# Side-chain changes in a minibinder against a CBS domain-containing protein

The target was a CBS domain-containing protein, possibly represented here by a single domain. The site lay toward its C-terminal end, on a mostly helical surface.

Target sequence: MSAVREFMTTDAQCVKENQSLADAARMMLDLDCGSLPICGDDGKLTGMITDRDIVLKCVAAGRDPREMVARDLATGRPHWIDADANVDAAIEMMERYQVRRLPVIADHKLVGIISQGDIARNYSEERVGELVEHISERSRMQPSS

Starting sequence of the 88-residue minibinder: SNSSSGSSGYERRRKRDNFRSVLEFLKEVFEEGNPASILIGHFEKILKYLGDLLEEKSIKYLKEMKKLVEQGNKKAAMKEIKRLLREQ

Predicted starting complex, target first:
């Protein structure tokens, strides 16, 4: 079984609820990503914020991103996945909800982020490694004649 | 043509056997319904780690199938995998 925790990044960066949208946008720039989890002081996931949210709900609304905070955009329920869920479920959620990243939760706390790119790279490395091992094992079972 | 001069025949048969194993693996992961990004990753890793264990013709087929998947044509790539398995 391939659990989400095996593929996730454990040093997940998180926007605090009271951080400005300008700070959130800077974090997205520095991390080269378009979405970040929003966390309370206790480390619990309280939402997600996207660059699209900032553009549409702040800038287009005539608001100042230095004055609005992440909590102001934390509407609706965030999509998240349990750390012990099968990684295939993460892939299905990413496709269903059209997101490239999912916050990973254990015991009601953010414990990581899983991305589509990381899944693809790790899955291919593991599965092809199994193929290489299979080919090597066959050679040991078929002695040279 | 033998071990002092013929090991190439044995090596060609081993490379064909290796290619059959690669094709069986690809058939399996295509049938699992994996998205194109995962399948492309599989082709890249196969070429990286197994390229020296395959005939040049086999490498060419793998690159062509990878290109089909990159173009959104997983069905054509799967059809080619099945055709090549019948020929092995």
């Amino acid at each position: 079984m391939s659990a989400v925790r095996e593929f996730m990044t454990t040093d997940a960066q998180c926007v605090k609820e009271n951080q400005s949208l300008a700070d959130a946008a800077r974090m997205m720039l520095d991390l080269d990503c378009g979405s970040l989890p929003i966390c309370g002081d206790d480390g619990k996931l309280t939402g997600m914020i996207t660059d699209r949210d900032i553009v549409l709900k702040c800038v287009a609304a005539g608001r100042d991103p230095r004055e609005m905070v992440a909590r102001d955009l934390a509407t609706g329920r965030p999509h998240w996945i349990d750390a012990d869920a099968n990684v295939d479920a993460a892939i299905e959620m990413m496709e269903r909800y059209q997101v490239r990243r999912l916050p990973v939760i254990a015991d009601h706390k953010l414990v990581g982020i899983i991305s589509q790119g990381d899944i693809a790279r790790n899955y291919s490395e593991e599965r092809v490694g199994e193929l290489v091992e299979h080919i090597s094992e066959r050679s040991r079972m078929q002695p040279s004649s | 043509s033998n071990s002092s001069s013929g090991s190439s025949g044995y090596e060609r048969r081993r490379k064909r056997d290796n290619f059959r194993s690669v094709l069986e693996f690809l058939k399996e992961v295509f049938e699992e319904g994996n998205p194109a990004s995962i399948l492309i990753g599989h082709f890249e890793k196969i070429l990286k780690y197994l390229g020296d264990l395959l005939e040049e013709k086999s490498i060419k087929y793998l690159k062509e199938m990878k290109k089909l998947v990159e173009q959104g044509n997983k069905k054509a790539a799967m059809k080619e995998i099945k055709r090549l398995l019948r020929e092995q």

All structures and binding effects were computational predictions, not experimental measurements. Each variant was made from the best design so far, called the baseline, and compared with it. The starting design could not be placed reliably on the target. Below, residues numbered above 88 belong to the target, and the rest to the binder.

## H42L

In the H42L variant, the binder's predicted hold on the target was essentially unchanged. Leucine, in the binder's second helix, lay against target S124 and formed a backbone hydrogen bond with it. These contacts brought no clear advantage, and histidine stayed.

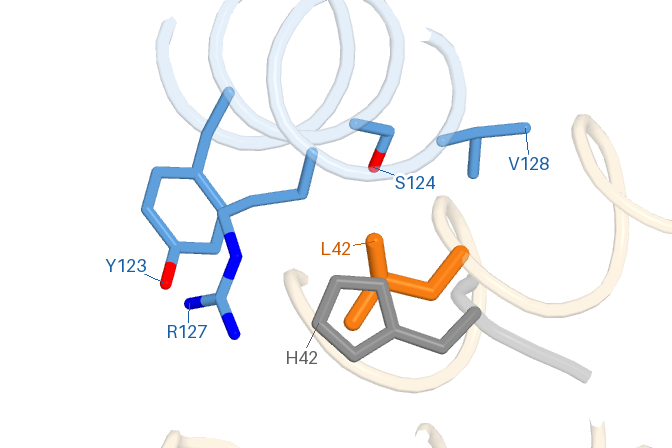
H42L beside target Y123, S124, R127 and V128, with the old side chain gray, the new one orange and target residues blue. Throughout, dashed lines are the polar contacts of just the one model drawn; the text counts only contacts that most of the models share.

## F25Y

Against the target, F25Y was predicted to perform worse than the baseline. The change added a hydroxyl to an aromatic ring in the first helix. Neither design had a dependable placement, so contacts could not explain the result.

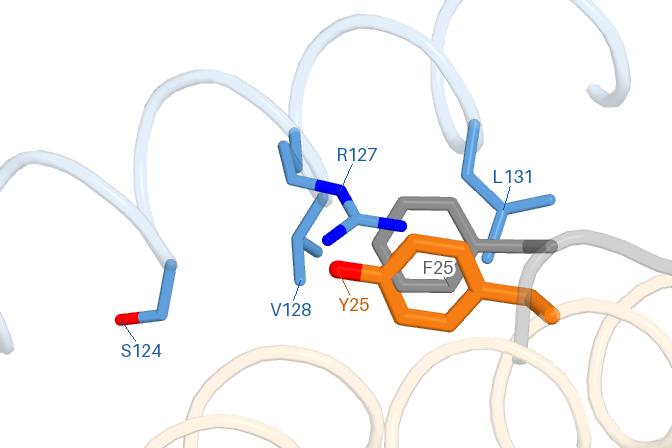
F25Y with target S124, R127, V128 and L131.

## F25S

F25S seemed to hurt modelled binding. Serine removed the same ring altogether, and the binder's position remained uncertain. Lost hydrophobic surface may have mattered in this background, and phenylalanine was retained.

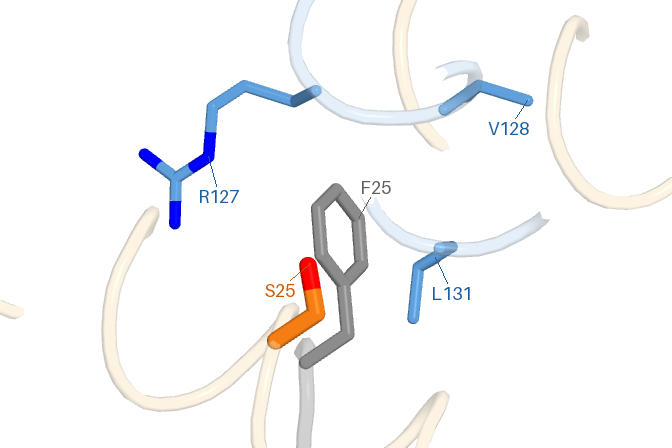
F25S with target R127, V128 and L131.

## H42N

With N42 in place of H42, the predicted hold was stronger. The binder now took a defined position, with asparagine hydrogen-bonded to target S124. A compact amide plausibly suited that small polar neighbour, and H42N entered the baseline.

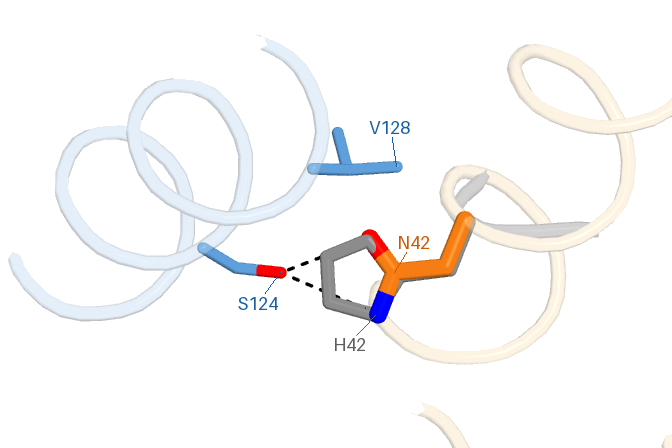
H42N with target S124 and V128, the old binder laid onto the new pose.

## S37F

The S37F variant outperformed the baseline in the predictions. Serine, in the second helix, had lacked a consistent partner, whereas phenylalanine nestled against target I91, Q116, I119 and A120. Covering this largely nonpolar patch probably drove the gain. Binder V29, E32 and N34 also engaged target Y123, the latter two through hydrogen bonds, while I46 and L53 lost contact with target V128 and S139, respectively. S37F was carried forward.

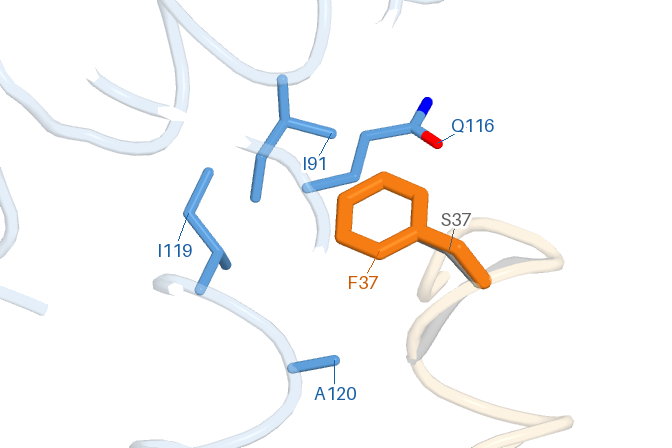
S37F with target I91, Q116, I119 and A120, the old binder laid onto the new pose.

## N34W

N34W appeared to impair predicted binding. This loop asparagine had both touched and hydrogen-bonded to target Y123. Tryptophan reached Y123 and R127 but lacked the hydrogen bond, and binder V29, E32 and N42 also lost interactions with Y123. The bulky ring may have disturbed the arrangement around that tyrosine, and it was not kept.

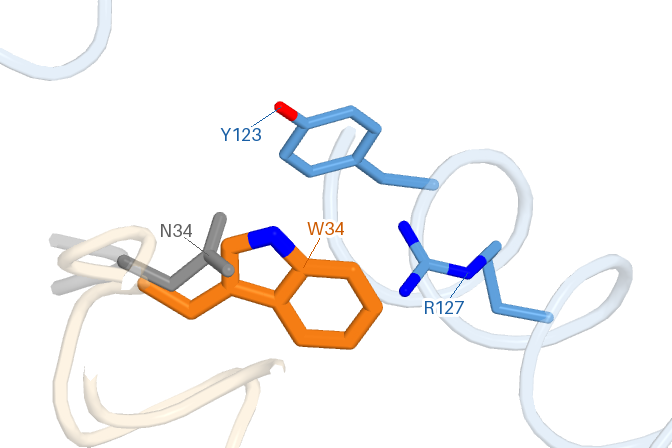
N34W with target Y123 and R127.

## E32S and L50M

In the variant combining E32S and L50M, the computed hold was weaker. Serine, in the first helix, gave up glutamate's salt bridge to target R127 and hydrogen bond to Y123, and binder V29 and N34 also disengaged from Y123. Methionine, in the second helix, preserved leucine's contacts with target L131, V132 and I135. This pattern pointed toward E32S, although neither change was tested alone.

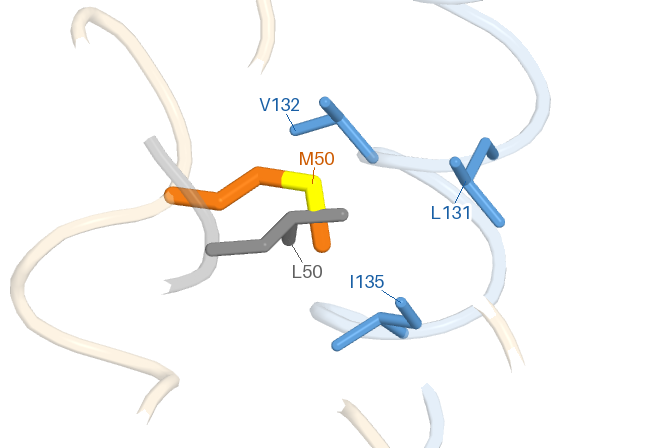
L50M with target L131, V132 and I135.

## L50Y

L50Y was predicted to perform far worse than the baseline. Leucine had fitted against target L131, V132 and I135, but with tyrosine the binder could no longer be reliably positioned. This aliphatic patch probably had little room for a rigid ring with a polar tip.

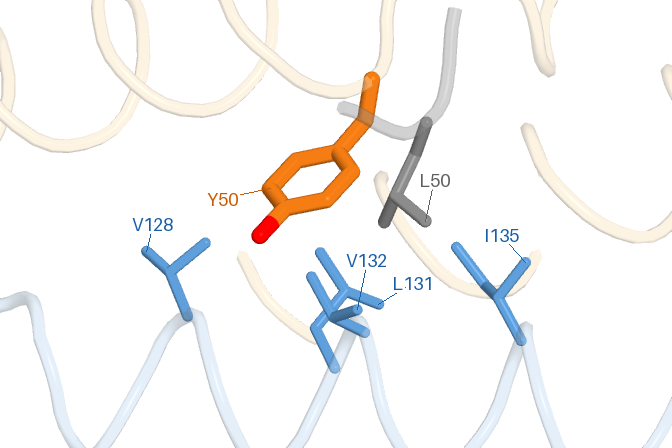
L50Y with target V128, L131, V132 and I135.

## I38Q

I38Q seemed to weaken modelled binding. Isoleucine, in the second helix, had rested against target I119 and Y123, while glutamine kept only Y123. Binder V29, E32 and N34 lost interactions with that tyrosine, although N42 gained a backbone hydrogen bond to target S124 and I46 reached V128. A polar amide was apparently a poor substitute for branched hydrocarbon here.

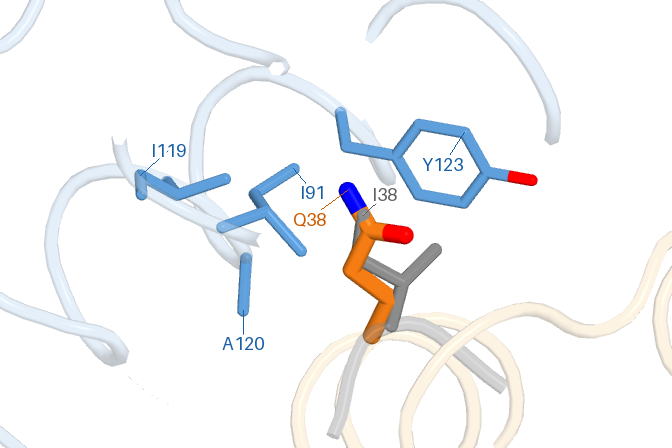
I38Q with target I91, I119, A120 and Y123.

## R14G and D17L

With R14G and D17L together, the predicted hold was far weaker. In the first helix, R14 had contacted target S139 and Q142, and D17 had only grazed R138. The variant had no dependable placement. Glycine may have destabilized the helix, and leucine removed a negative charge near a target arginine, but their effects could not be separated.

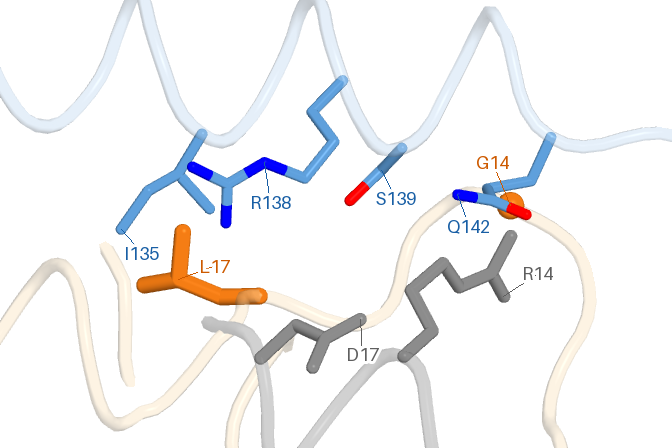
R14G and D17L with target I135, R138, S139 and Q142, the variant laid onto the earlier design's pose.

## I38N

The I38N variant fared far worse than the baseline in the predictions. Where isoleucine had met target I119 and Y123, asparagine left the whole binding arrangement uncertain. Together with I38Q, this suggested a need for nonpolar packing that the shorter amide was even less able to supply.

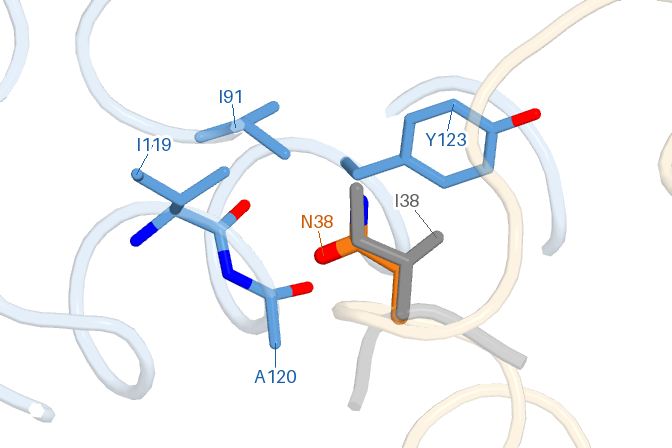
I38N with target I91, I119, A120 and Y123, the variant laid onto the earlier design's pose.

## F25E and F37Y

Pairing F25E with F37Y seemed to matter little for predicted binding. F25 had lain across target R127, V128 and L131. Glutamate kept L131 and formed a salt bridge with R127, but approached the like-charged E130. Tyrosine at position 37 retained target Q116 and I119 while losing I91 and A120. Among other shifts, binder V22 reached target L131 and N42 lost its hydrogen bond to S124. Gains and losses may have cancelled, and the baseline stood.

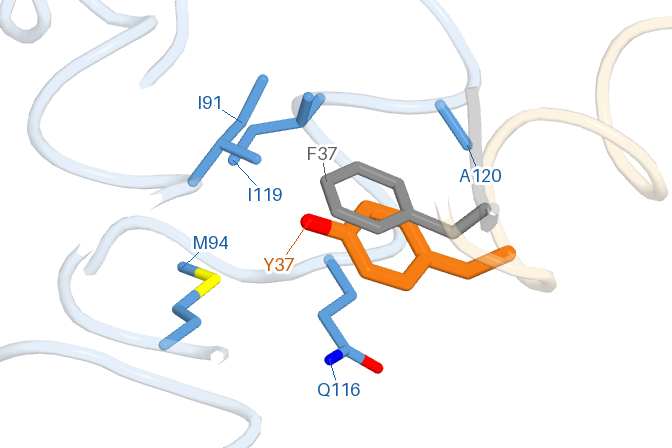
F37Y with target I91, M94, Q116, I119 and A120.

## Y49K

In the Y49K variant, the computed hold on the target was stronger. Both side chains, in the second helix, touched target V132, while binder F37 lost I91 and N42 lost its hydrogen bond to S124. The contacts therefore did not explain the improvement. Y49K joined H42N and S37F in the baseline.

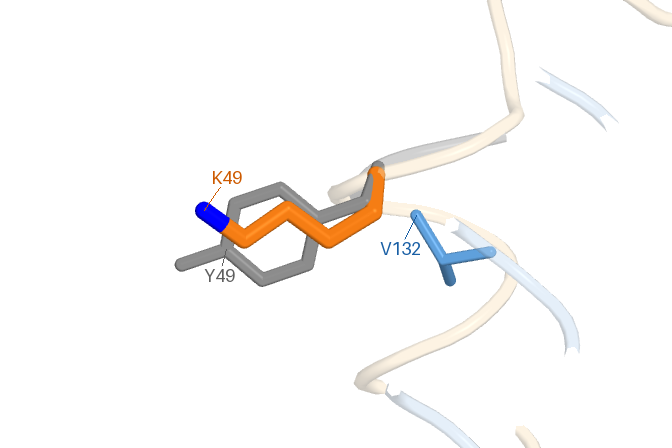
Y49K with target V132.

## I38W

Against the target, I38W was predicted to perform far worse than the baseline. Isoleucine had contacted target Y123 in this background, and tryptophan touched both Y123 and S124. Binder N42 regained its hydrogen bond to S124 but left Y123, and N34 lost its hydrogen bond to that tyrosine. Hydrophobicity alone seemed insufficient at position 38, where size and shape probably mattered too.

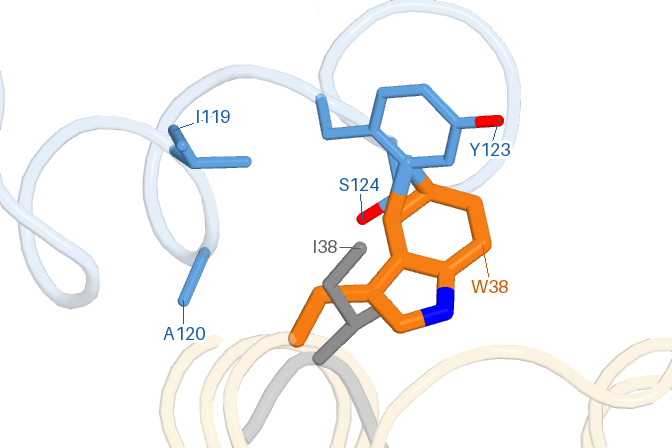
I38W with target I119, A120, Y123 and S124.

## F37E and N42I

F37E with N42I appeared to hurt modelled binding severely. Glutamate kept phenylalanine's contact with target Q116 but lost I119. Isoleucine retained asparagine's contacts with target Y123 and V128 and added S124. Binder I38 and I46 gained packing, while N34 lost its hydrogen bond to Y123. Placing a charge beside a nonpolar patch was a plausible cost, though N42I could also have contributed.

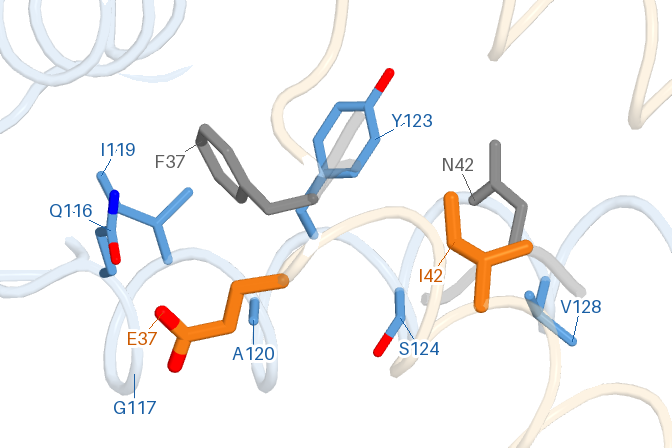
N42I and F37E with target Q116, G117, I119, A120, Y123, S124 and V128.

## K45Y

K45Y left the predicted hold about the same. Lysine, in the second helix, had contacted target S124 and V128, and tyrosine extended this to E125 and V132. Binder F37, N42 and I46 also recovered interactions with target I91, S124 and V128, respectively. The broader contact brought no evident benefit, and lysine stayed.

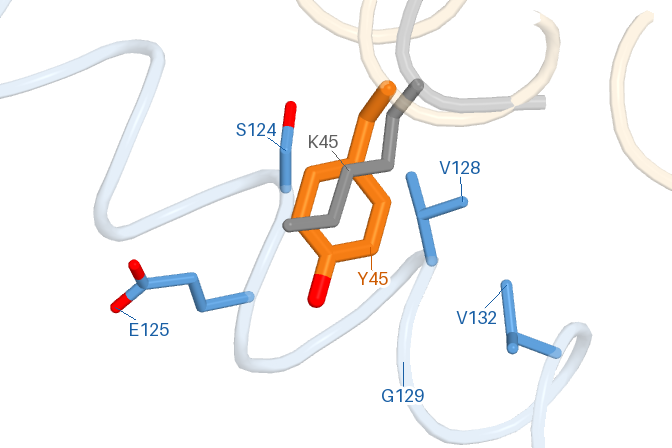
K45Y with target S124, E125, V128, G129 and V132.

## N42H and L53E

The variant carrying N42H and L53E was predicted to perform better than the baseline. Asparagine had touched target Y123 and V128, whereas the restored histidine lay against Y123, S124 and R127. At loop position 53, glutamate gave up leucine's contact with target I135 and found no lasting partner. Binder F37 regained I91 and I46 regained V128, while N34 lost its hydrogen bond to Y123.

Histidine may have suited the interface better once F37 was present, or glutamate may have suited a solvent-facing loop. Neither could be credited alone, and both were carried forward.

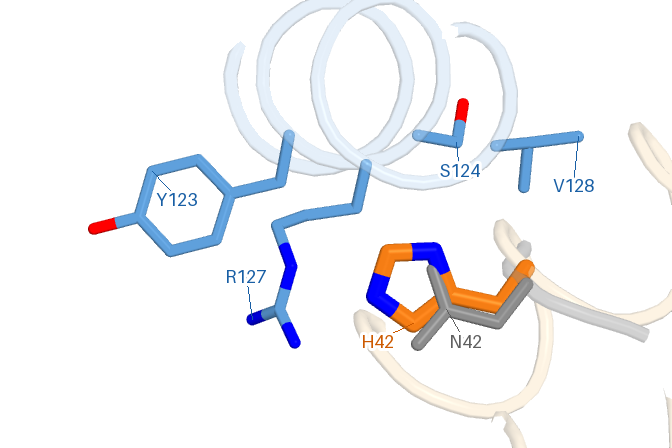
N42H with target Y123, S124, R127 and V128.

## N18V and V29Y

N18V with V29Y seemed to damage predicted binding greatly. Both lay in the first helix. Valine kept asparagine's contact with target I135 but lost the hydrogen bond to R138. Tyrosine pressed against target R127, which V29 had merely brushed, and the salt bridges from binder E28 and E32 to that arginine disappeared. Binder I38 also lost I119, and new hydrogen bonds from G41 and H42 to S124 apparently did not compensate. Disrupted pairing with the arginines was a likely cause, though neither change was isolated.

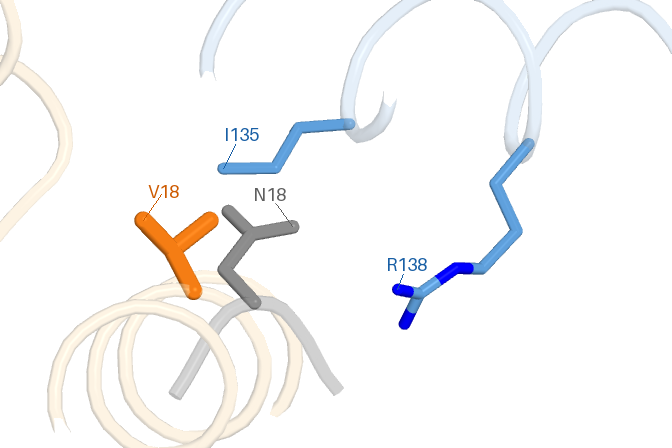
N18V with target I135 and R138.

## The resulting design

The best design overall was the variant that introduced N42H and L53E. Because position 42 had returned to histidine, it differed from the start only by S37F, Y49K and L53E. It was predicted to bind far better than the start, with a confidently modelled interface.

Final sequence: SNSSSGSSGYERRRKRDNFRSVLEFLKEVFEEGNPAFILIGHFEKILKKLGDELEEKSIKYLKEMKKLVEQGNKKAAMKEIKRLLREQ

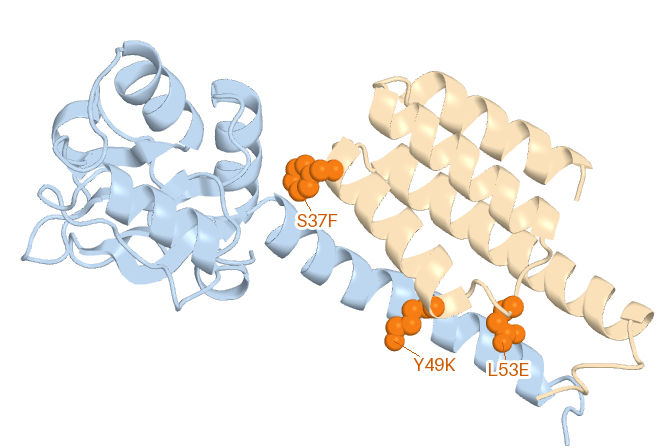
The whole final complex, with the target pale blue, the binder pale orange and side chains that differ from the start as orange spheres.

## What the target asked of a binder

The predictions favored a hydrophobic core of contacts supplied by two binder helices. An aromatic F37 covered target I91, Q116 and I119, and a compact, branched I38 met I119 and Y123. Aliphatic I46 and L50 followed the target's V128, L131, V132 and I135 surface. F25 lay across R127, V128 and L131, although glutamate was tolerated there alongside F37Y.

Around this core, the favored design offered complementary polar groups. Acidic E28 and E32 paired with target R127, N18 and S21 hydrogen-bonded to R138, and K45 paired with E125, though tyrosine had done about as well at position 45. The preference at position 42, beside target S124, seemed to depend on context. Lysine was preferred to tyrosine at 49, and glutamate at 53 was favored together with H42.

The predictions argued against polar or oversized side chains at 38, tyrosine at 50, tryptophan at 34 and, in the starting background, serine or tyrosine at 25. Paired changes cautioned, less directly, against a negative charge at 37, glycine and leucine at 14 and 17, and any loss of polar partners for the target's R127 and R138.